# Tuning a nanobody against the CcdB toxin

An alanine in a loop of the toxin CcdB from Devosia has only a methyl group for a side chain, yet the third binding loop (CDR3) of our starting nanobody gathers around it. Nearby, the target offers a serine hydroxyl and a patch of nonpolar side chains.

Target sequence: MARYDVRSSADGYLYVEVQADILDQLNTRVVIPLMSLDVAPVPAGRLNPIIRVADVPLSLVTQYLAAVRASTLGPVVGSVAHEQDRISLALDMLLKGY

Starting nanobody: EVQLVESGGGLVQAGGSLRLSCAASGFTISDYNSYWYRQAPGKEREWVAAIIRGGIAVYADSVKGRFTISRDNSKNTVYLQMNSLKPEDTAVYYCNVMRLVSRSYVEEYWGQGTQVTVSS

All structures and binding changes here are computed predictions, unconfirmed by measurement. Residues are numbered sequentially along each chain, not by an antibody scheme.

That alanine is the target's Ala10, and the binder's Met98, Leu100 and Val106 all rest against it. In the binder's CDR1, Asn33 hydrogen-bonds to the backbone of target Ser9, and Tyr35 to target Ser8. CDR2 meets the target from Asp11 to Leu14 and at Val77, while the framework's Trp47 lies against target Pro75 and Val77. Each mutant is made from the best design so far and compared with it.

## Leu100→Ile

What happens when this CDR3 leucine becomes its isomer?

Result: The mutant ranks lower. Leu100 makes a backbone-to-backbone hydrogen bond with target Ala10 and nestles against Ala10, Asp11 and Thr72. With isoleucine, the binder cannot be placed reliably. Branching closer to the backbone may disturb this close fit.

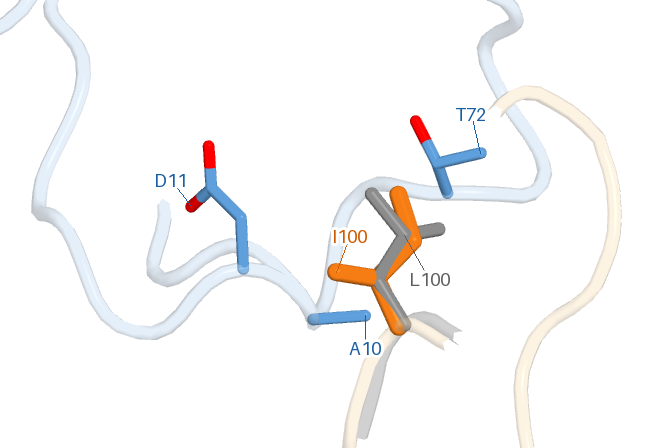
Leu100→Ile, with the old side chain in gray, the new one in orange, and target Ala10, Asp11 and Thr72 in blue. These views use one predicted model apiece and draw its polar contacts as dashes; the discussion ignores those that don't recur across predictions.

## Gly54→Ser

Does it matter if this CDR2 glycine gains a small polar side chain?

Result: The modelled interaction gets stronger, and Ser54 is carried forward. Neither residue keeps a consistent contact with the target, so contacts do not explain the gain. Serine allows fewer backbone conformations and might steady the loop.

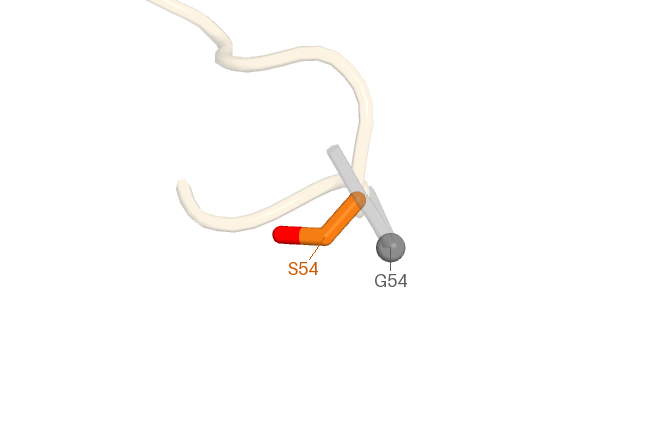
Gly54→Ser, with no target residue near enough to draw.

## Ile52→His

How does a polar ring fare in place of this CDR2 isoleucine?

Result: It ranks far lower. Ile52 leans on target Leu14, a pairing of nonpolar side chains, while the histidine mutant has no dependable predicted arrangement. Histidine probably matches that greasy surface poorly in both shape and polarity.

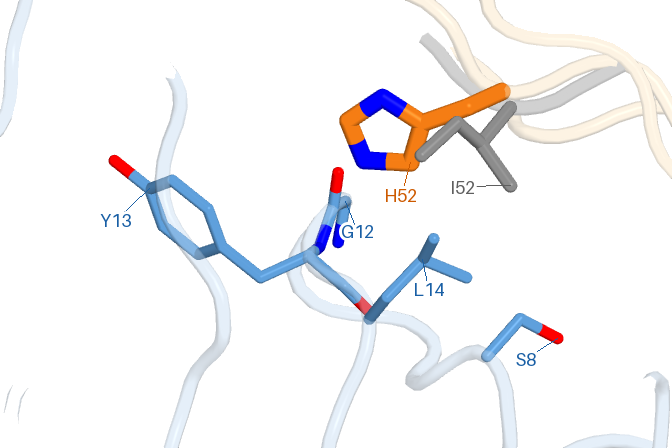
Ile52→His, overlaid on the earlier design's pose, with target Ser8, Gly12, Tyr13 and Leu14.

## Tyr35→Val

Can compact valine stand in for this CDR1 tyrosine?

Result: The modelled interaction gets much weaker. Tyr35 hydrogen-bonds to target Ser8 and presses against both Ser8 and Pro75. The mutant's placement is uncertain, but valine has neither the hydroxyl nor the reach of tyrosine, so it likely gives up both roles.

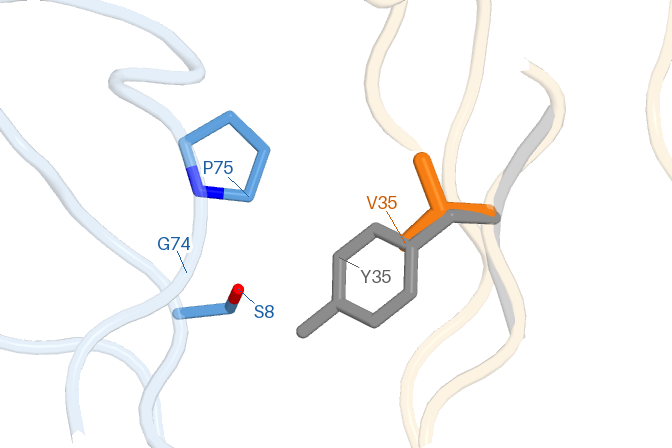
Tyr35→Val, superimposed on the earlier design's pose, with target Ser8, Gly74 and Pro75.

## Ile56→Val

What does trimming one carbon from this CDR2 side chain do?

Result: The trimmed mutant ranks lower. In the best design so far, Ile56 sits against target Leu14 and Leu58, whereas valine only grazes Leu14. The extra carbon seems to supply the reach needed to cover these nonpolar strand residues.

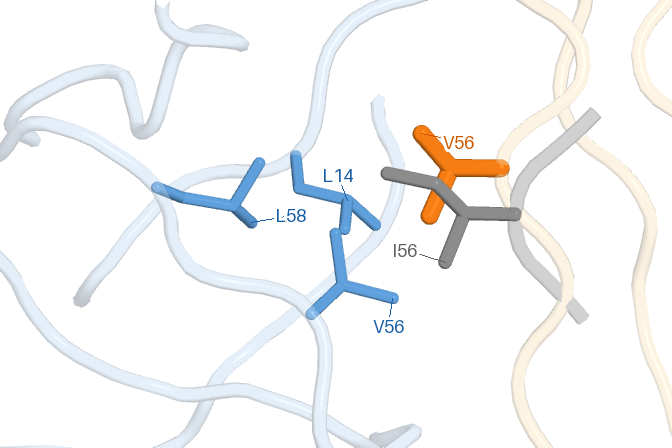
Ile56→Val beside target Leu14, Val56 and Leu58.

## Tyr35→Arg

Would long, positively charged arginine suit position 35 in CDR1?

Result: This mutant ranks far lower. Tyrosine's contacts with target Ser8 and Pro75 give way to a complex too uncertain to interpret. Arginine can donate hydrogen bonds, but its flexible, charged chain is probably a poor replacement for a flat aromatic ring against proline.

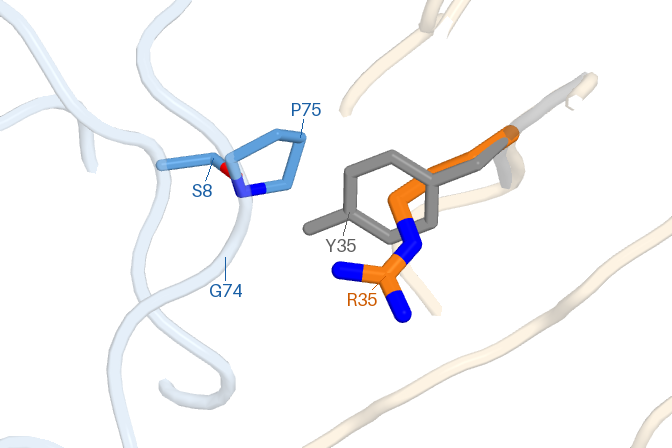
Tyr35→Arg, laid over the earlier design's pose, with target Ser8, Gly74 and Pro75.

## Ile52→Leu

Does the position of the branch matter at residue 52 in CDR2?

Result: The ranking is about the same, and Ile52 stays. Leucine rests on target Leu14 just as isoleucine does. Taken with the histidine mutant, this suggests that a medium-sized nonpolar side chain matters more here than its exact branching.

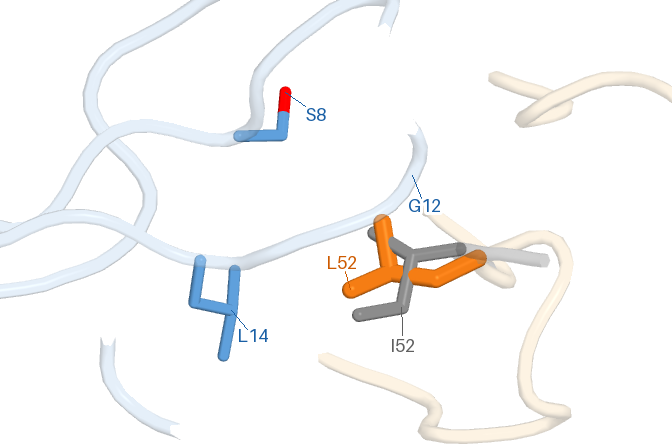
Ile52→Leu near target Ser8, Gly12 and Leu14.

## Arg103→Leu

What follows when this CDR3 arginine becomes nonpolar?

Result: The modelled interaction becomes far weaker. Arg103 only brushes target Thr72, yet the leucine mutant cannot be positioned with confidence. So faint a contact does not explain the loss, which might involve the loop's shape or charge.

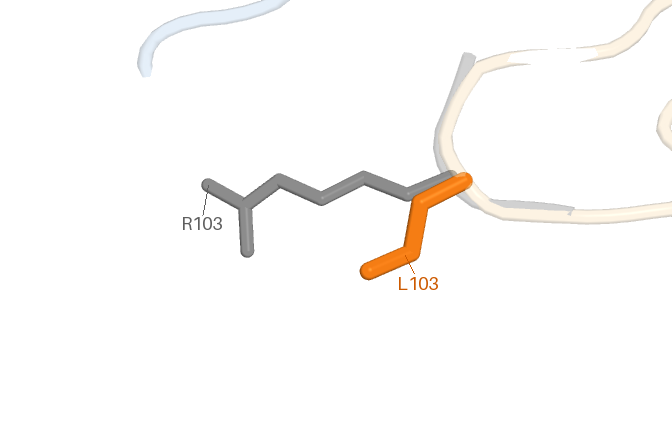
Arg103→Leu, with no target residue within drawing distance.

## Val58→Trp

How does the largest side chain do in place of this CDR2 valine?

Result: Tryptophan ranks far lower. The binder's Val58 sits against target Val77, and no trustworthy arrangement emerges for the mutant. The rigid double ring may be too bulky for the space available.

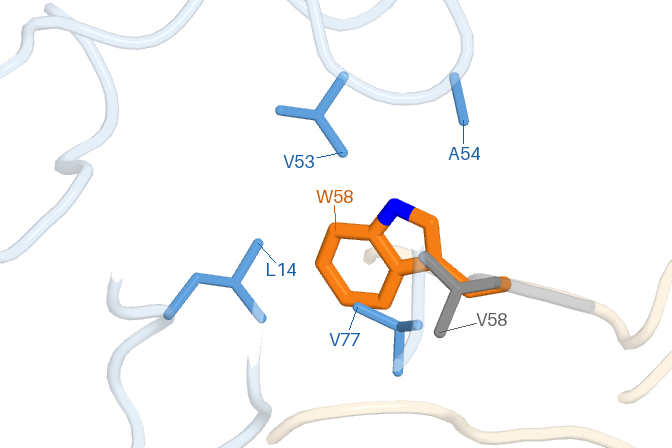
Val58→Trp with target Leu14, Val53, Ala54 and Val77.

## Val106→Ser

What if this CDR3 valine becomes smaller and polar?

Result: The modelled interaction weakens. Val106 touches target Ala10 and Thr72, while serine keeps only Thr72. Elsewhere, the binder's Ser104 gains contact with target Arg69, which apparently does not make up for the lost nonpolar cover on Ala10.

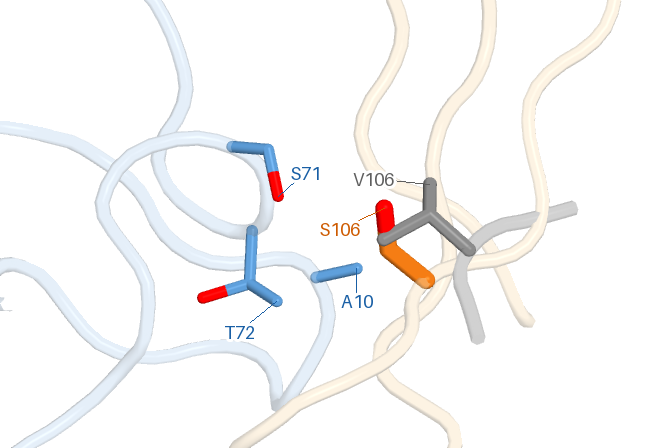
Val106→Ser alongside target Ala10, Ser71 and Thr72.

## Tyr59→Phe

Does removing the hydroxyl from this CDR2 tyrosine change anything?

Result: The modelled interaction is essentially unchanged, so Tyr59 remains. Either ring only skims target Val77, and the hydroxyl appears to contribute little to the interface.

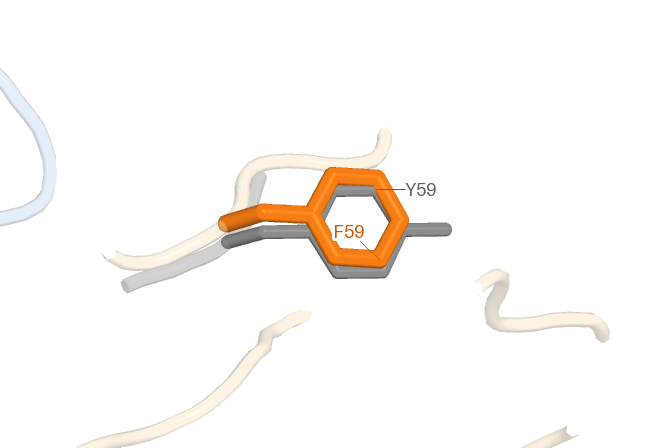
Tyr59→Phe, with no target residue close enough to show.

## Arg53→Glu

What does reversing this CDR2 charge do?

Result: The mutant ranks lower. In the best design so far, Arg53 hydrogen-bonds to the backbone of target Asp11 and lies against Gly12. Glutamate hardly reaches either, and the binder's Met98 also loses contact with target Ala10. The missing hydrogen bond may be compounded by repulsion from the negatively charged Asp11.

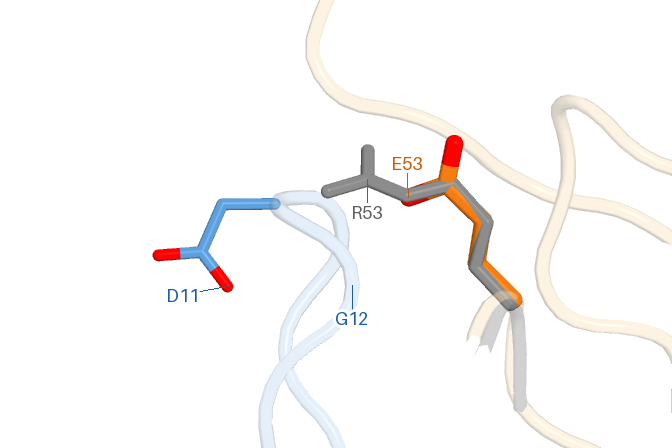
Arg53→Glu next to target Asp11 and Gly12.

## Leu100→Phe

Would an aromatic ring suit position 100 in CDR3?

Result: The modelled interaction gets much weaker. Leucine fits against target Ala10, Asp11 and Thr72 and holds a backbone hydrogen bond to Ala10, but the mutant's contacts cannot be read reliably. Since isoleucine also ranks lower, shape seems to count here as well as nonpolar character.

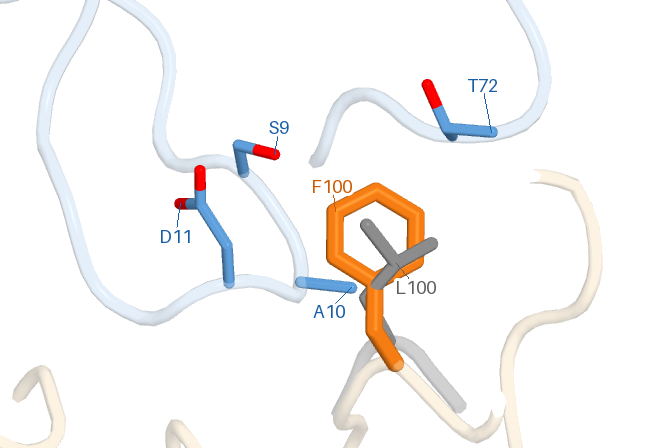
Leu100→Phe with target Ser9, Ala10, Asp11 and Thr72.

## Val58→Leu

How does a side chain one carbon longer fare at position 58 in CDR2?

Result: It ranks higher, and this mutant, which also carries Ser54, becomes the best design so far. Leucine keeps valine's contact with target Val77 and also reaches Ala54, while the binder's Trp47 picks up target Val76. A modest, flexible extension plausibly fills nonpolar space that cannot accommodate tryptophan.

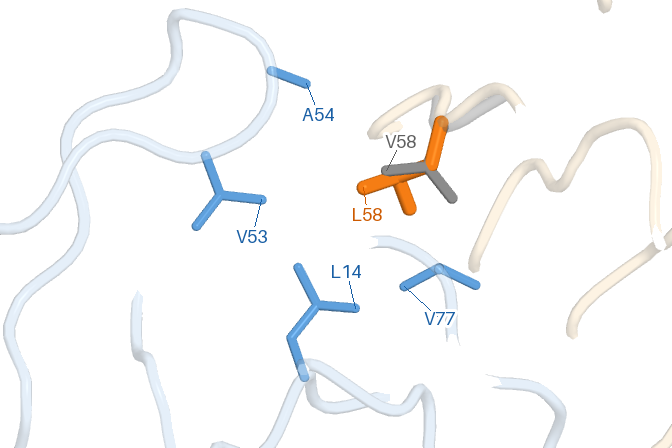
Val58→Leu among target Leu14, Val53, Ala54 and Val77.

## Arg53→Ser

Can small, neutral serine take over from this CDR2 arginine?

Result: Serine ranks lower. In the current best design, Arg53 makes only glancing contact with target Asp11 and Gly12, and serine retains just a light touch on Gly12. These contacts explain little, but the losses with both glutamate and serine suggest that arginine's length or positive charge helps near Asp11.

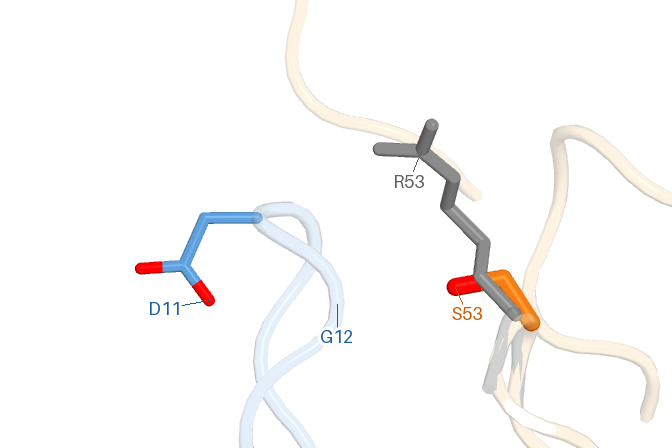
Arg53→Ser beside target Asp11 and Gly12.

## Tyr35→Pro

What does proline do at position 35 in CDR1?

Result: The modelled interaction is far weaker. No reliable placement is found to compare with tyrosine's hold on target Ser8 and Pro75. Like valine and arginine, proline lacks a hydroxyl-bearing aromatic ring, and it may also distort the binder's backbone.

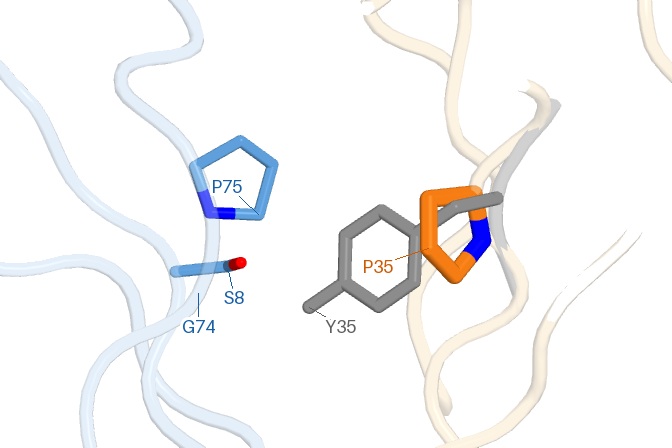
Tyr35→Pro, set onto the earlier design's pose, with target Ser8, Gly74 and Pro75.

## Leu100→Phe alongside Leu58

How does this CDR3 mutation fare now that the binder carries Leu58?

Result: Once again it ranks far lower. This time the contacts are readable: phenylalanine keeps the backbone hydrogen bond to target Ala10 and still meets Ala10 and Asp11, but loses Thr72. That alone may not explain so large a drop, and the ring could also strain the loop's fit.

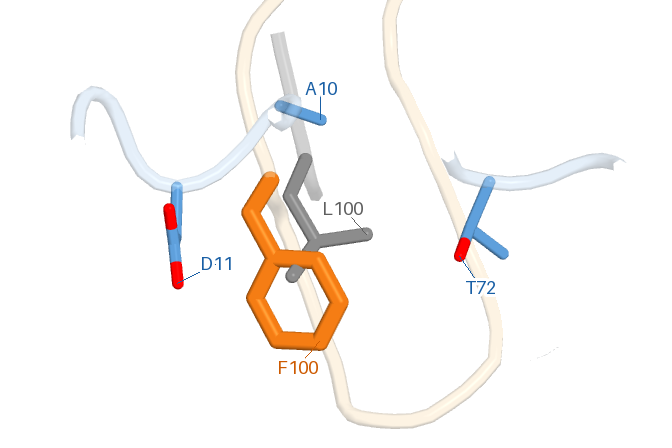
Leu100→Phe near target Ala10, Asp11 and Thr72.

## Met98→Asp

What happens when this CDR3 methionine becomes short and acidic?

Result: The modelled interaction gets stronger, and Asp98 joins Ser54 and Leu58 in the best design so far. Aspartate touches target Ala10 as methionine does, while the binder's Val106 loses contact with target Thr72. Nothing in these contacts accounts for the gain.

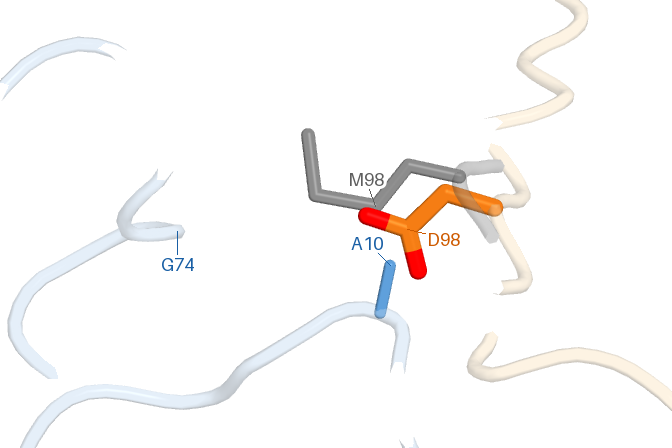
Met98→Asp with target Ala10 and Gly74.

## Arg99→Val

Does swapping the neighbouring CDR3 arginine for valine make a difference?

Result: The two designs rank about level, so Arg99 is kept. Both residues scarcely touch target Ala10. The binder's Asn33 and Arg53 gain contact with target Gly12, and its Val106 regains target Thr72. Meanwhile, its Trp47 parts from target Val76, its Asp98 leaves target Ala10, and its Leu100 loses the backbone hydrogen bond to that alanine. These shifts may roughly cancel.

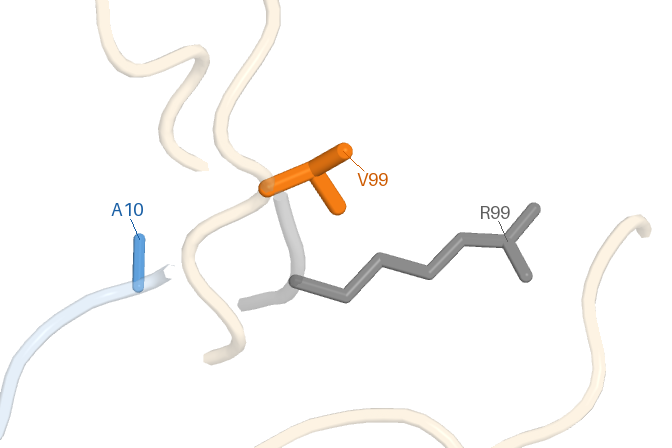
Arg99→Val beside target Ala10.

## The design with Gly54→Ser, Val58→Leu and Met98→Asp

The best design overall carries these three mutations. It ranks far higher than the starting nanobody, and its interface is predicted with confidence.

Final sequence: EVQLVESGGGLVQAGGSLRLSCAASGFTISDYNSYWYRQAPGKEREWVAAIIRSGIALYADSVKGRFTISRDNSKNTVYLQMNSLKPEDTAVYYCNVDRLVSRSYVEEYWGQGTQVTVSS

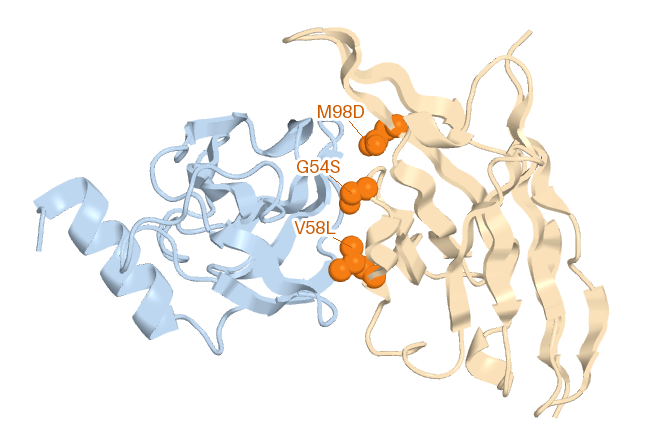
The whole final complex, with the target in pale blue, the binder in pale orange, and the side chains that differ from the start as orange spheres.

## What this target wants from a binder

Around the target's Ala10 loop, the predictions favor a close fit. The binder's Leu100 supplies packing and a backbone hydrogen bond, Val106 adds nonpolar cover, and Asp98 is preferred to methionine for reasons that remain unclear. Hydrogen bonds flank this spot, from binder Asn33 to the backbone of target Ser9, from binder Arg53 to the backbone of target Asp11, and from binder Tyr35 to target Ser8, with the tyrosine also lying against target Pro75.

On the nonpolar patch, the predictions favor medium-sized aliphatic side chains in CDR2. Isoleucine or leucine at binder position 52 covers target Leu14, and binder Ile56 meets target Val56 and Leu58. The binder's own Leu58 ends up against target Leu14 and Val77, while its Trp47 spans target Pro75 to Val77. Serine is favored over glycine at binder position 54 despite making no steady contact.

The predictions disfavor large rings at binder positions 58 and 100, isoleucine at 100, histidine at 52, and smaller side chains at 56 and 106. They also disfavor every replacement tried for Tyr35, Arg53 and Arg103, a reminder that even a residue with little visible contact can matter to the modelled interaction.